# Design review: a minibinder against a molybdopterin synthase sulfur carrier subunit

Target, the sulfur carrier subunit from a TACK group archaeon: MPLVTVKYLTIFSNLTGKREEKVKLQEGSTLKDLAGLLYRKYGRDFEEHAKQAMFLVNGRQAEMNERLSHGDVVVISYPVGGGAWTT

Starting binder, 91 residues: DEDVRDTLEGIGAVLFLIRYQLKNGIFSEKIVEMLVNDALGYIKDKISSPRKRRALKRLFKRLLTRIFKKYAKDDPKKMKVLKKLLKKIDQ

Here is the predicted structure of the unmutated complex.
Amino acid sequence: MPLVTVKYLTIFSNLTGKREEKVKLQEGSTLKDLAGLLYRKYGRDFEEHAKQAMFLVNGRQAEMNERLSHGDVVVISYPVGGGAWTT
Amino acid sequence: DEDVRDTLEGIGAVLFLIRYQLKNGIFSEKIVEMLVNDALGYIKDKISSPRKRRALKRLFKRLLTRIFKKYAKDDPKKMKVLKKLLKKIDQ
Repeated sequence: MPLVTVKYLTIFSNLTGKREEKVKLQEGSTLKDLAGLLYRKYGRDFEEHAKQAMFLVNGRQAEMNERLSHGDVVVISYPVGGGAWTT
Repeated sequence: DEDVRDTLEGIGAVLFLIRYQLKNGIFSEKIVEMLVNDALGYIKDKISSPRKRRALKRLFKRLLTRIFKKYAKDDPKKMKVLKKLLKKIDQ
């Protein structure tokens, strides 16, 4: 089973209460599947923010249907100032 | 060292996102400050050795400066933000 590391930057460390965690996934799981697990774990406030966030896989933007592998590092963060909606 | 590697991965993600803002002309000082605090949090939480903390902070400052100089060297407001961030990292 792939074990991935998820890192939470900007508001996401506050929403989860941690800087990072390791997540076990089923073989063939995608970034979308991982996001769904996190939405269920952390709830609606996390999900609403995450839908406006950037997801990086191993330092690069990834599509939601990209499959994840053992040892992958996923980062969740606001990609820009969010200033259009946070001001 | 797994803690050092995890910290470097965190710093790398922070630098990627700051570079993304500068490269795409969508700079927010508030978000950049949050990202710098995230990198410092990785150093503080993962690294107990004062020597390793100083080395990681020096690396972070050097790379952060390089990114600002590449994309914002002719922007006095952004270069002033860099100076503020470097001072924060030195604390």

The site spans a nonpolar stretch of the target (L9, M54, L56, V75, P79, V80) and a charged patch (K7, R19, E20). The binder meets it with helices 1 and 2 and the loop between them. All structures and binding outcomes here are computed, and none is measured.

Each trial modifies the reference, the best design so far. Residues are the binder's unless marked as the target's.

## Trial 1: D6→A and D45→I

D6 in helix 1 lies near the like-charged target E20, while D45 in helix 2 forms a salt bridge with target R19. With both substitutions present, the binder's predicted hold loosens sharply. No reliable pose emerges, perhaps because losing the bridge outweighs any relief from repulsion.

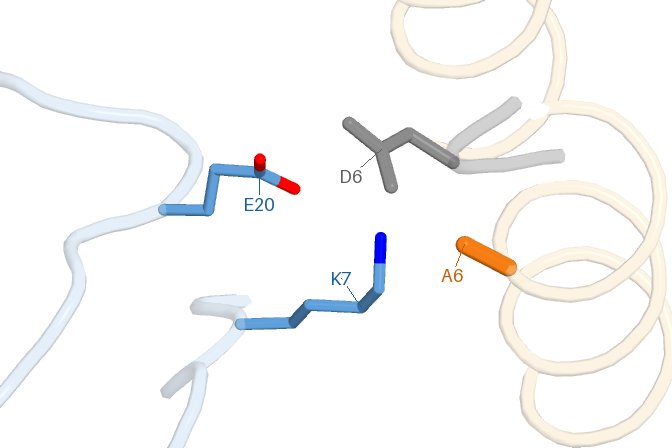
D6→A beside target K7 and E20, with the old side chain gray, the new one orange and target residues blue. The close-ups each come from a single predicted structure, whose polar contacts are dashed; the text goes by what most predictions agree on, which may be fewer bonds.

## Trial 2: E9→K and S28→D

E9 in helix 1 pairs with target K7; loop residue S28 has no consistent contact. When these are applied, predicted binding weakens. K9 rests on target V73, D28 grazes target G81, and Y42 loses its hydrogen bond to target E20. Replacing a salt bridge with facing positive charges is the likely cost.

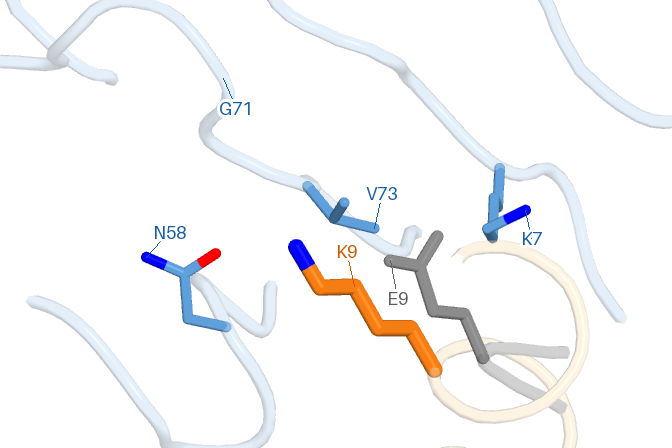
E9→K with target K7 and V73.

## Trial 3: Y20→W

Y20 in helix 1 lies against target M54 and P79. The modeled complex suggests that tryptophan leaves binding about the same. W20 covers target M54 and V80, so either ring seems to suit this nonpolar surface. The reference keeps Y20.

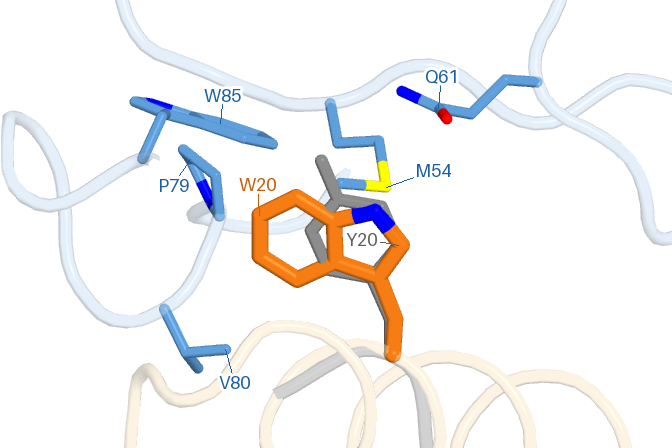
Y20→W with target M54, P79 and V80.

## Trial 4: Y20→N and D38→I

Y20 loses its ring, and D38 in helix 2, which touches target L9 and hydrogen-bonds to the target T10 backbone, becomes nonpolar. The predicted hold is far looser. The binder has no dependable placement; isoleucine cannot make that hydrogen bond, and asparagine probably covers too little surface.

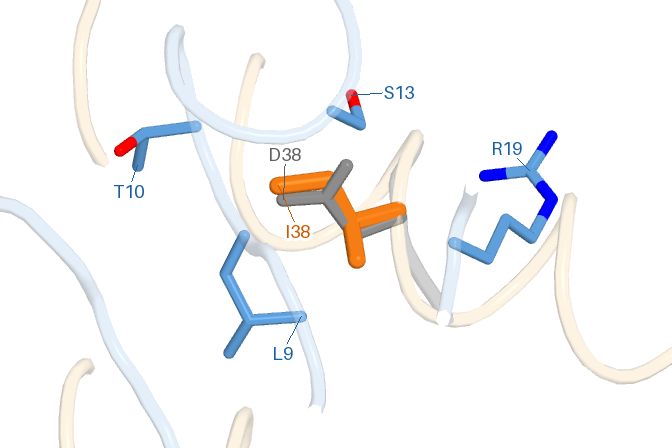
D38→I, overlaid on the earlier pose, with target L9 and T10.

## Trial 5: E9→W and F16→V

In helix 1, E9 bridges to target K7 and F16 leans on target L56. Once both are replaced, modeled binding weakens greatly. W9 reaches target N58 and V73, and V16 still meets target L56, but this packing apparently cannot repay the lost charge pair and phenyl ring.

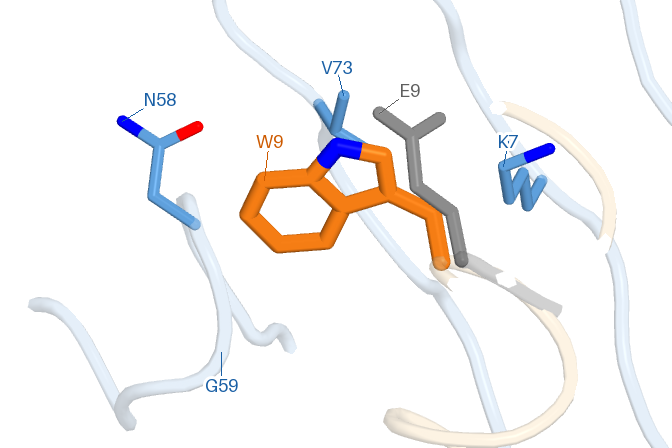
E9→W with target K7, N58 and V73.

## Trial 6: M34→R and D38→E

Both helix 2 residues meet target T10, M34 by packing and D38 through the target's backbone. The model suggests much looser binding. Its pose is uncertain. Glutamate keeps the charge but may overshoot the hydrogen bond, though R34 could equally be responsible.

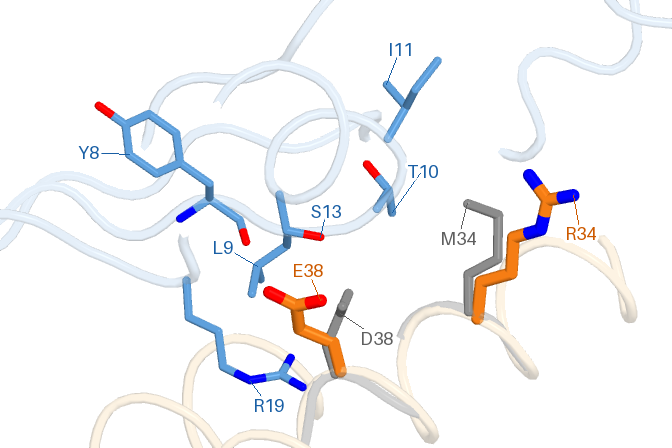
M34→R and D38→E, overlaid on the earlier pose, with target L9 and T10.

## Trial 7: A13→M and D38→W

A13 in helix 1 sits against target V75, and D38 against target L9 and T10. With both enlarged, the hold is predicted to loosen severely. No convincing complex forms, plausibly because the added bulk keeps the helices off the target.

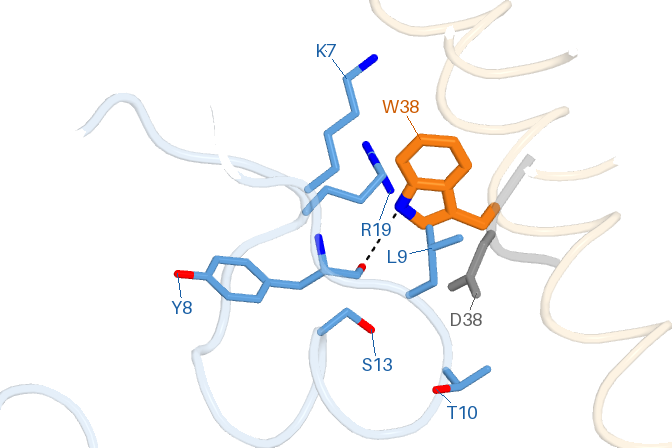
D38→W with target L9 and T10.

## Trial 8: L82→F

L82 in helix 4 makes no steady contact with the target. When phenylalanine replaces it, binding is expected to strengthen. F82 also stays off the interface, while I31 gains target Y78. The contacts do not explain the gain, although altered packing within the binder might. L82→F enters the reference.

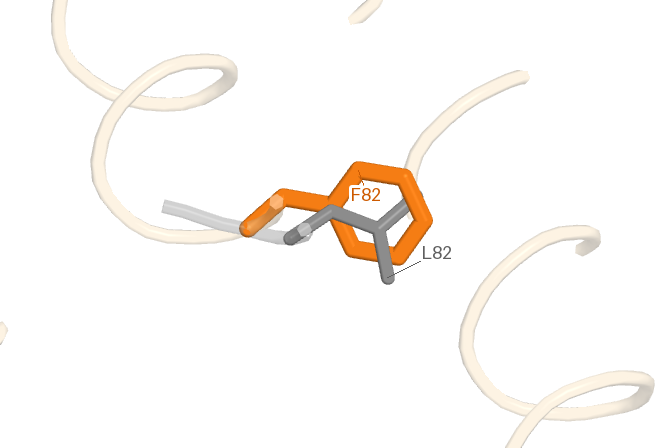
L82→F, with no target residue near enough to draw.

## Trial 9: Y20→W and I26→V

In this reference, Y20 touches target M54 and V80, and loop residue I26 touches target V80 and W85. The modeled complex suggests that the pair tightens binding. W20 lies on target M54 and P79, V26 keeps target V80, and L17 gains target P79. Since Y20→W alone was neutral earlier, the smaller valine may help the ring settle, but neither earns separate credit. Both carry forward.

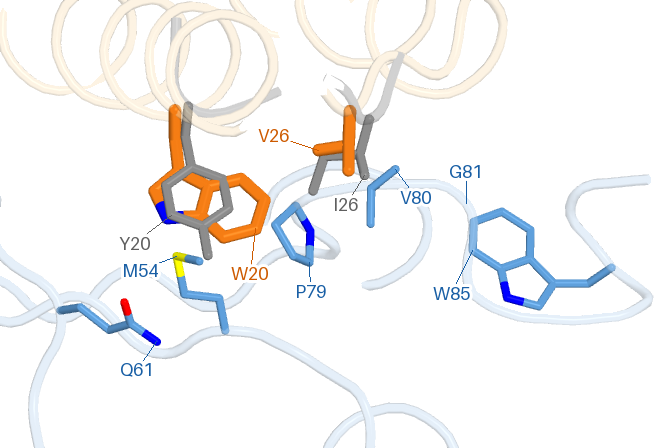
Y20→W and I26→V with target M54, P79, V80 and W85.

## Trial 10: E9→D and I31→K

E9 pairs with target K7, and I31 in helix 2 contacts target V80, G81 and W85. With these substitutions, the predicted hold becomes much weaker. No pose is trustworthy. Lysine brings charge to a nonpolar contact, and aspartate may be too short for the bridge.

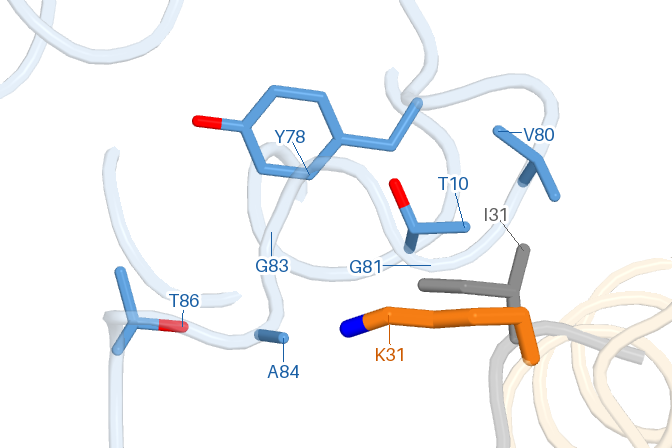
I31→K with target Y78, V80 and G81.

## Trial 11: G10→A and E33→R

G10 in helix 1 only brushes target K7; E33 in helix 2 has no lasting contact. When both change, predicted binding strengthens. Neither new residue adds a contact, but E9 now packs against target V73 and Y42 against target E20. Alanine may steady helix 1, though its effect is not isolated. Both join the reference.

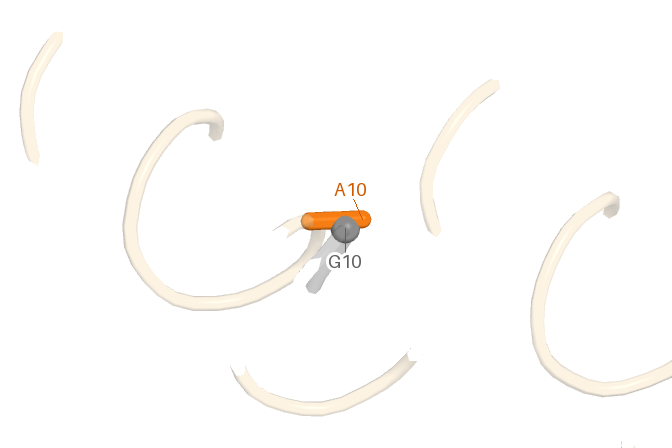
G10→A, with no target residue within drawing range.

## Trial 12: D6→S and W20→F

D6 now makes a salt bridge and a backbone hydrogen bond with target K7, while W20 spans target M54, P79, V80 and W85. The model suggests essentially unchanged binding. S6 hydrogen-bonds to target K7 and E20, and F20 keeps the ring's contacts except target W85. A small polar residue and another aromatic appear adequate, and the reference stands.

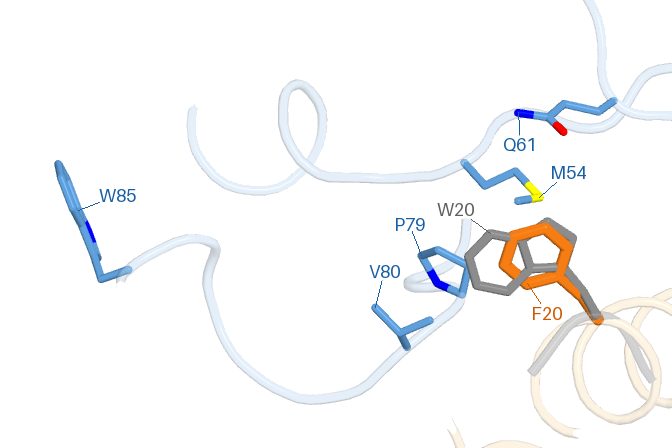
W20→F with target M54, P79, V80 and W85.

## Trial 13: L17→D and L35→H

L17 in helix 1 rests on target P79, and L35 in helix 2 on target L9 and T10. With both replaced, the hold is predicted to slacken greatly. The placement becomes unreliable, probably because polar groups are costly to bury here.

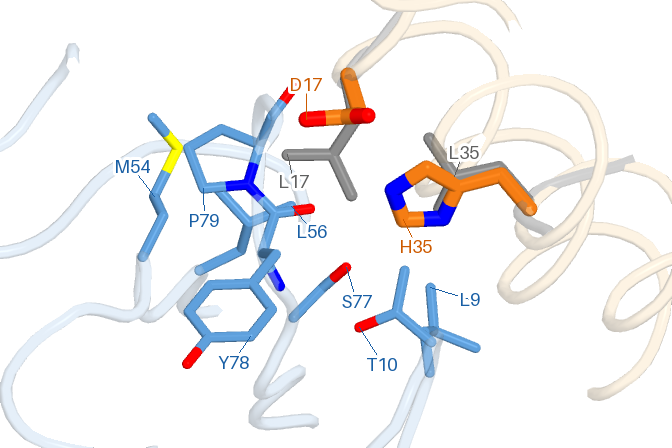
L17→D and L35→H, overlaid on the earlier pose, with target L9, T10 and P79.

## Trial 14: E9→H and I31→V

E9 contacts target K7 and V73; I31 contacts target V80 and G81. When these are applied, computed binding weakens. H9 retains only target V73, V31 only target V80, and D6 loses its backbone bond to target K7. Both the missing salt bridge and the shorter reach may contribute.

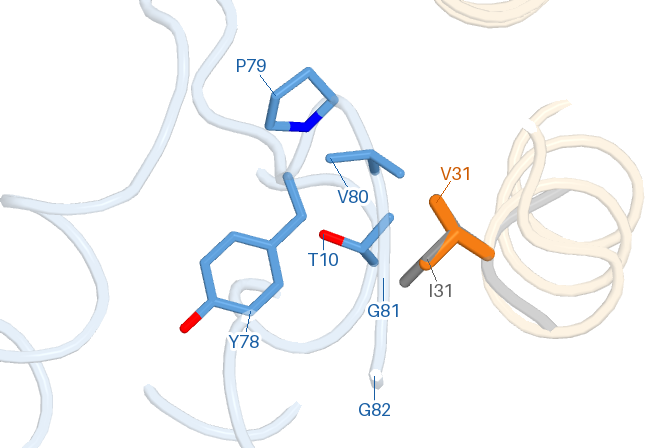
I31→V with target V80 and G81.

## Trial 15: A13→Q and V26→A

A13 faces target V75, and V26 touches target V80. The model suggests that this pair greatly loosens binding. It finds no firm pose. Glutamine may crowd the strand, while alanine offers the loop less to pack with.

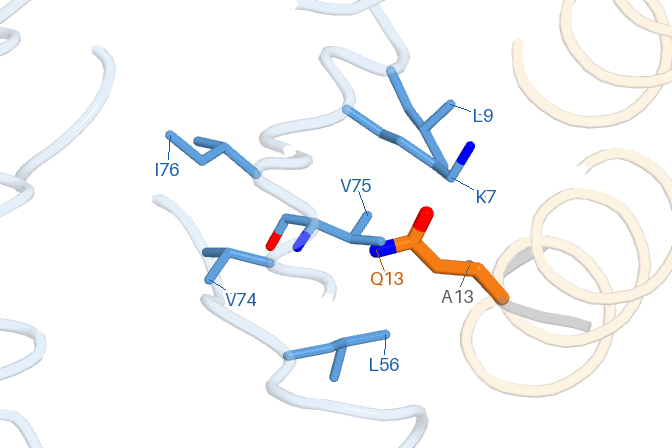
A13→Q, overlaid on the earlier pose, with target L56 and V75.

## Trial 16: M34→W and Y42→T

M34 meets target T10. Y42, further along helix 2, packs against target R19 and E20 and hydrogen-bonds to the former's backbone and to the latter. With both substituted, the predicted hold is far weaker. No credible pose remains; threonine likely cannot span tyrosine's contacts, and tryptophan may be too bulky.

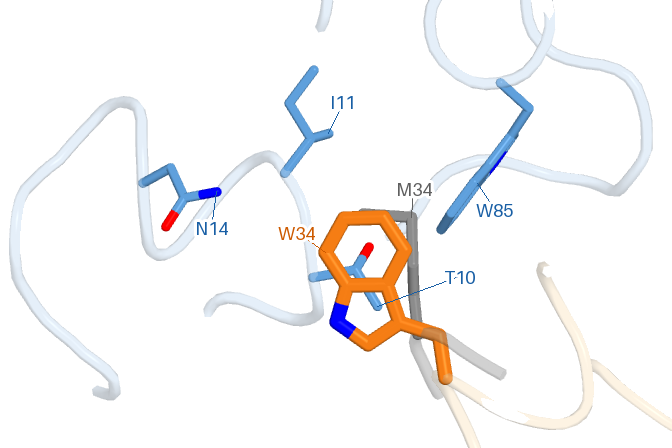
M34→W with target T10, I11 and N14.

## Trial 17: A13→W and G41→F

A13 abuts target V75, and G41 in helix 2 skims target R19. When both become aromatic, modeled binding drops steeply. The complex is poorly defined. As with methionine and glutamine, position 13 may lack room, although each enlargement came with another substitution.

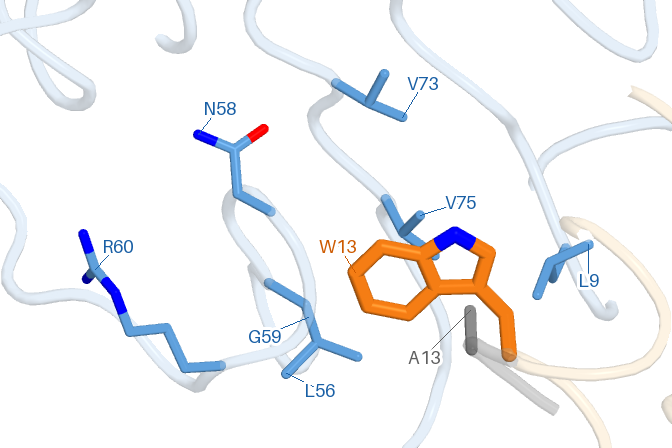
A13→W with target L56, V73 and V75.

## Trial 18: D6→Y and D45→W

D6 and D45 form salt bridges with target K7 and R19, respectively. The modeled complex suggests much looser binding. Y6 keeps the backbone bond and reaches target K22, and W45 lies on target R19 and E20, but both bridges vanish and W20 loses target V80 and W85. Since S6 was tolerated, the cause may be bulk or the loss of D45.

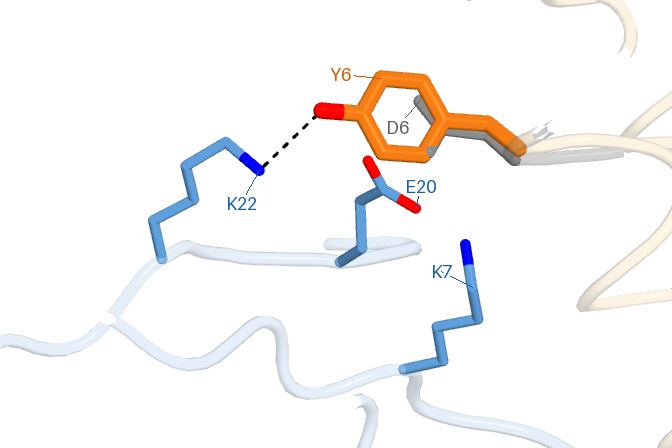
D6→Y with target K7, E20 and K22.

## What the predictions favor

The best design comes from trial 11 and carries G10→A, Y20→W, I26→V, E33→R and L82→F. It is predicted to bind far better than the start, with a confidently modeled interface.

Final binder: DEDVRDTLEAIGAVLFLIRWQLKNGVFSEKIVRMLVNDALGYIKDKISSPRKRRALKRLFKRLLTRIFKKYAKDDPKKMKVFKKLLKKIDQ

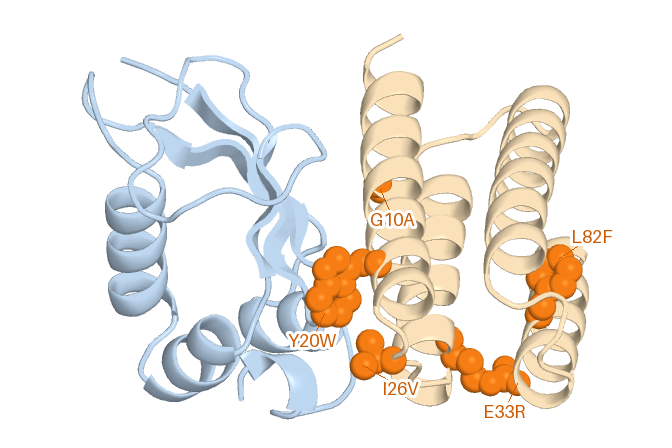
The final complex, target pale blue and binder pale orange, with side chains changed from the start as orange spheres.

Most substitutions were paired, so these preferences are inferences. On the nonpolar surface, the predictions favor an aromatic at position 20 over target M54 and P79, F16 on target L56, and a small residue at 13 against target V75. Aliphatic side chains at 17, 26 and 31 cover target P79 and V80, while M34 and L35 meet the loop at target L9 and T10.

The polar contacts favor E9 opposite target K7, D38 at the target T10 backbone, Y42 across target R19 and E20, and D45 opposite target R19. Position 6 accepts aspartate or serine. K46 pairs with target E20 but is untested.

Avoid enlarging position 13, putting polar groups into the nonpolar contacts, or replacing the acids at 9, 38 and 45, where even acid-for-acid swaps at 9 and 38 accompanied large predicted losses. Modest changes at the rim and away from the interface remain worth exploring, since every predicted gain includes one.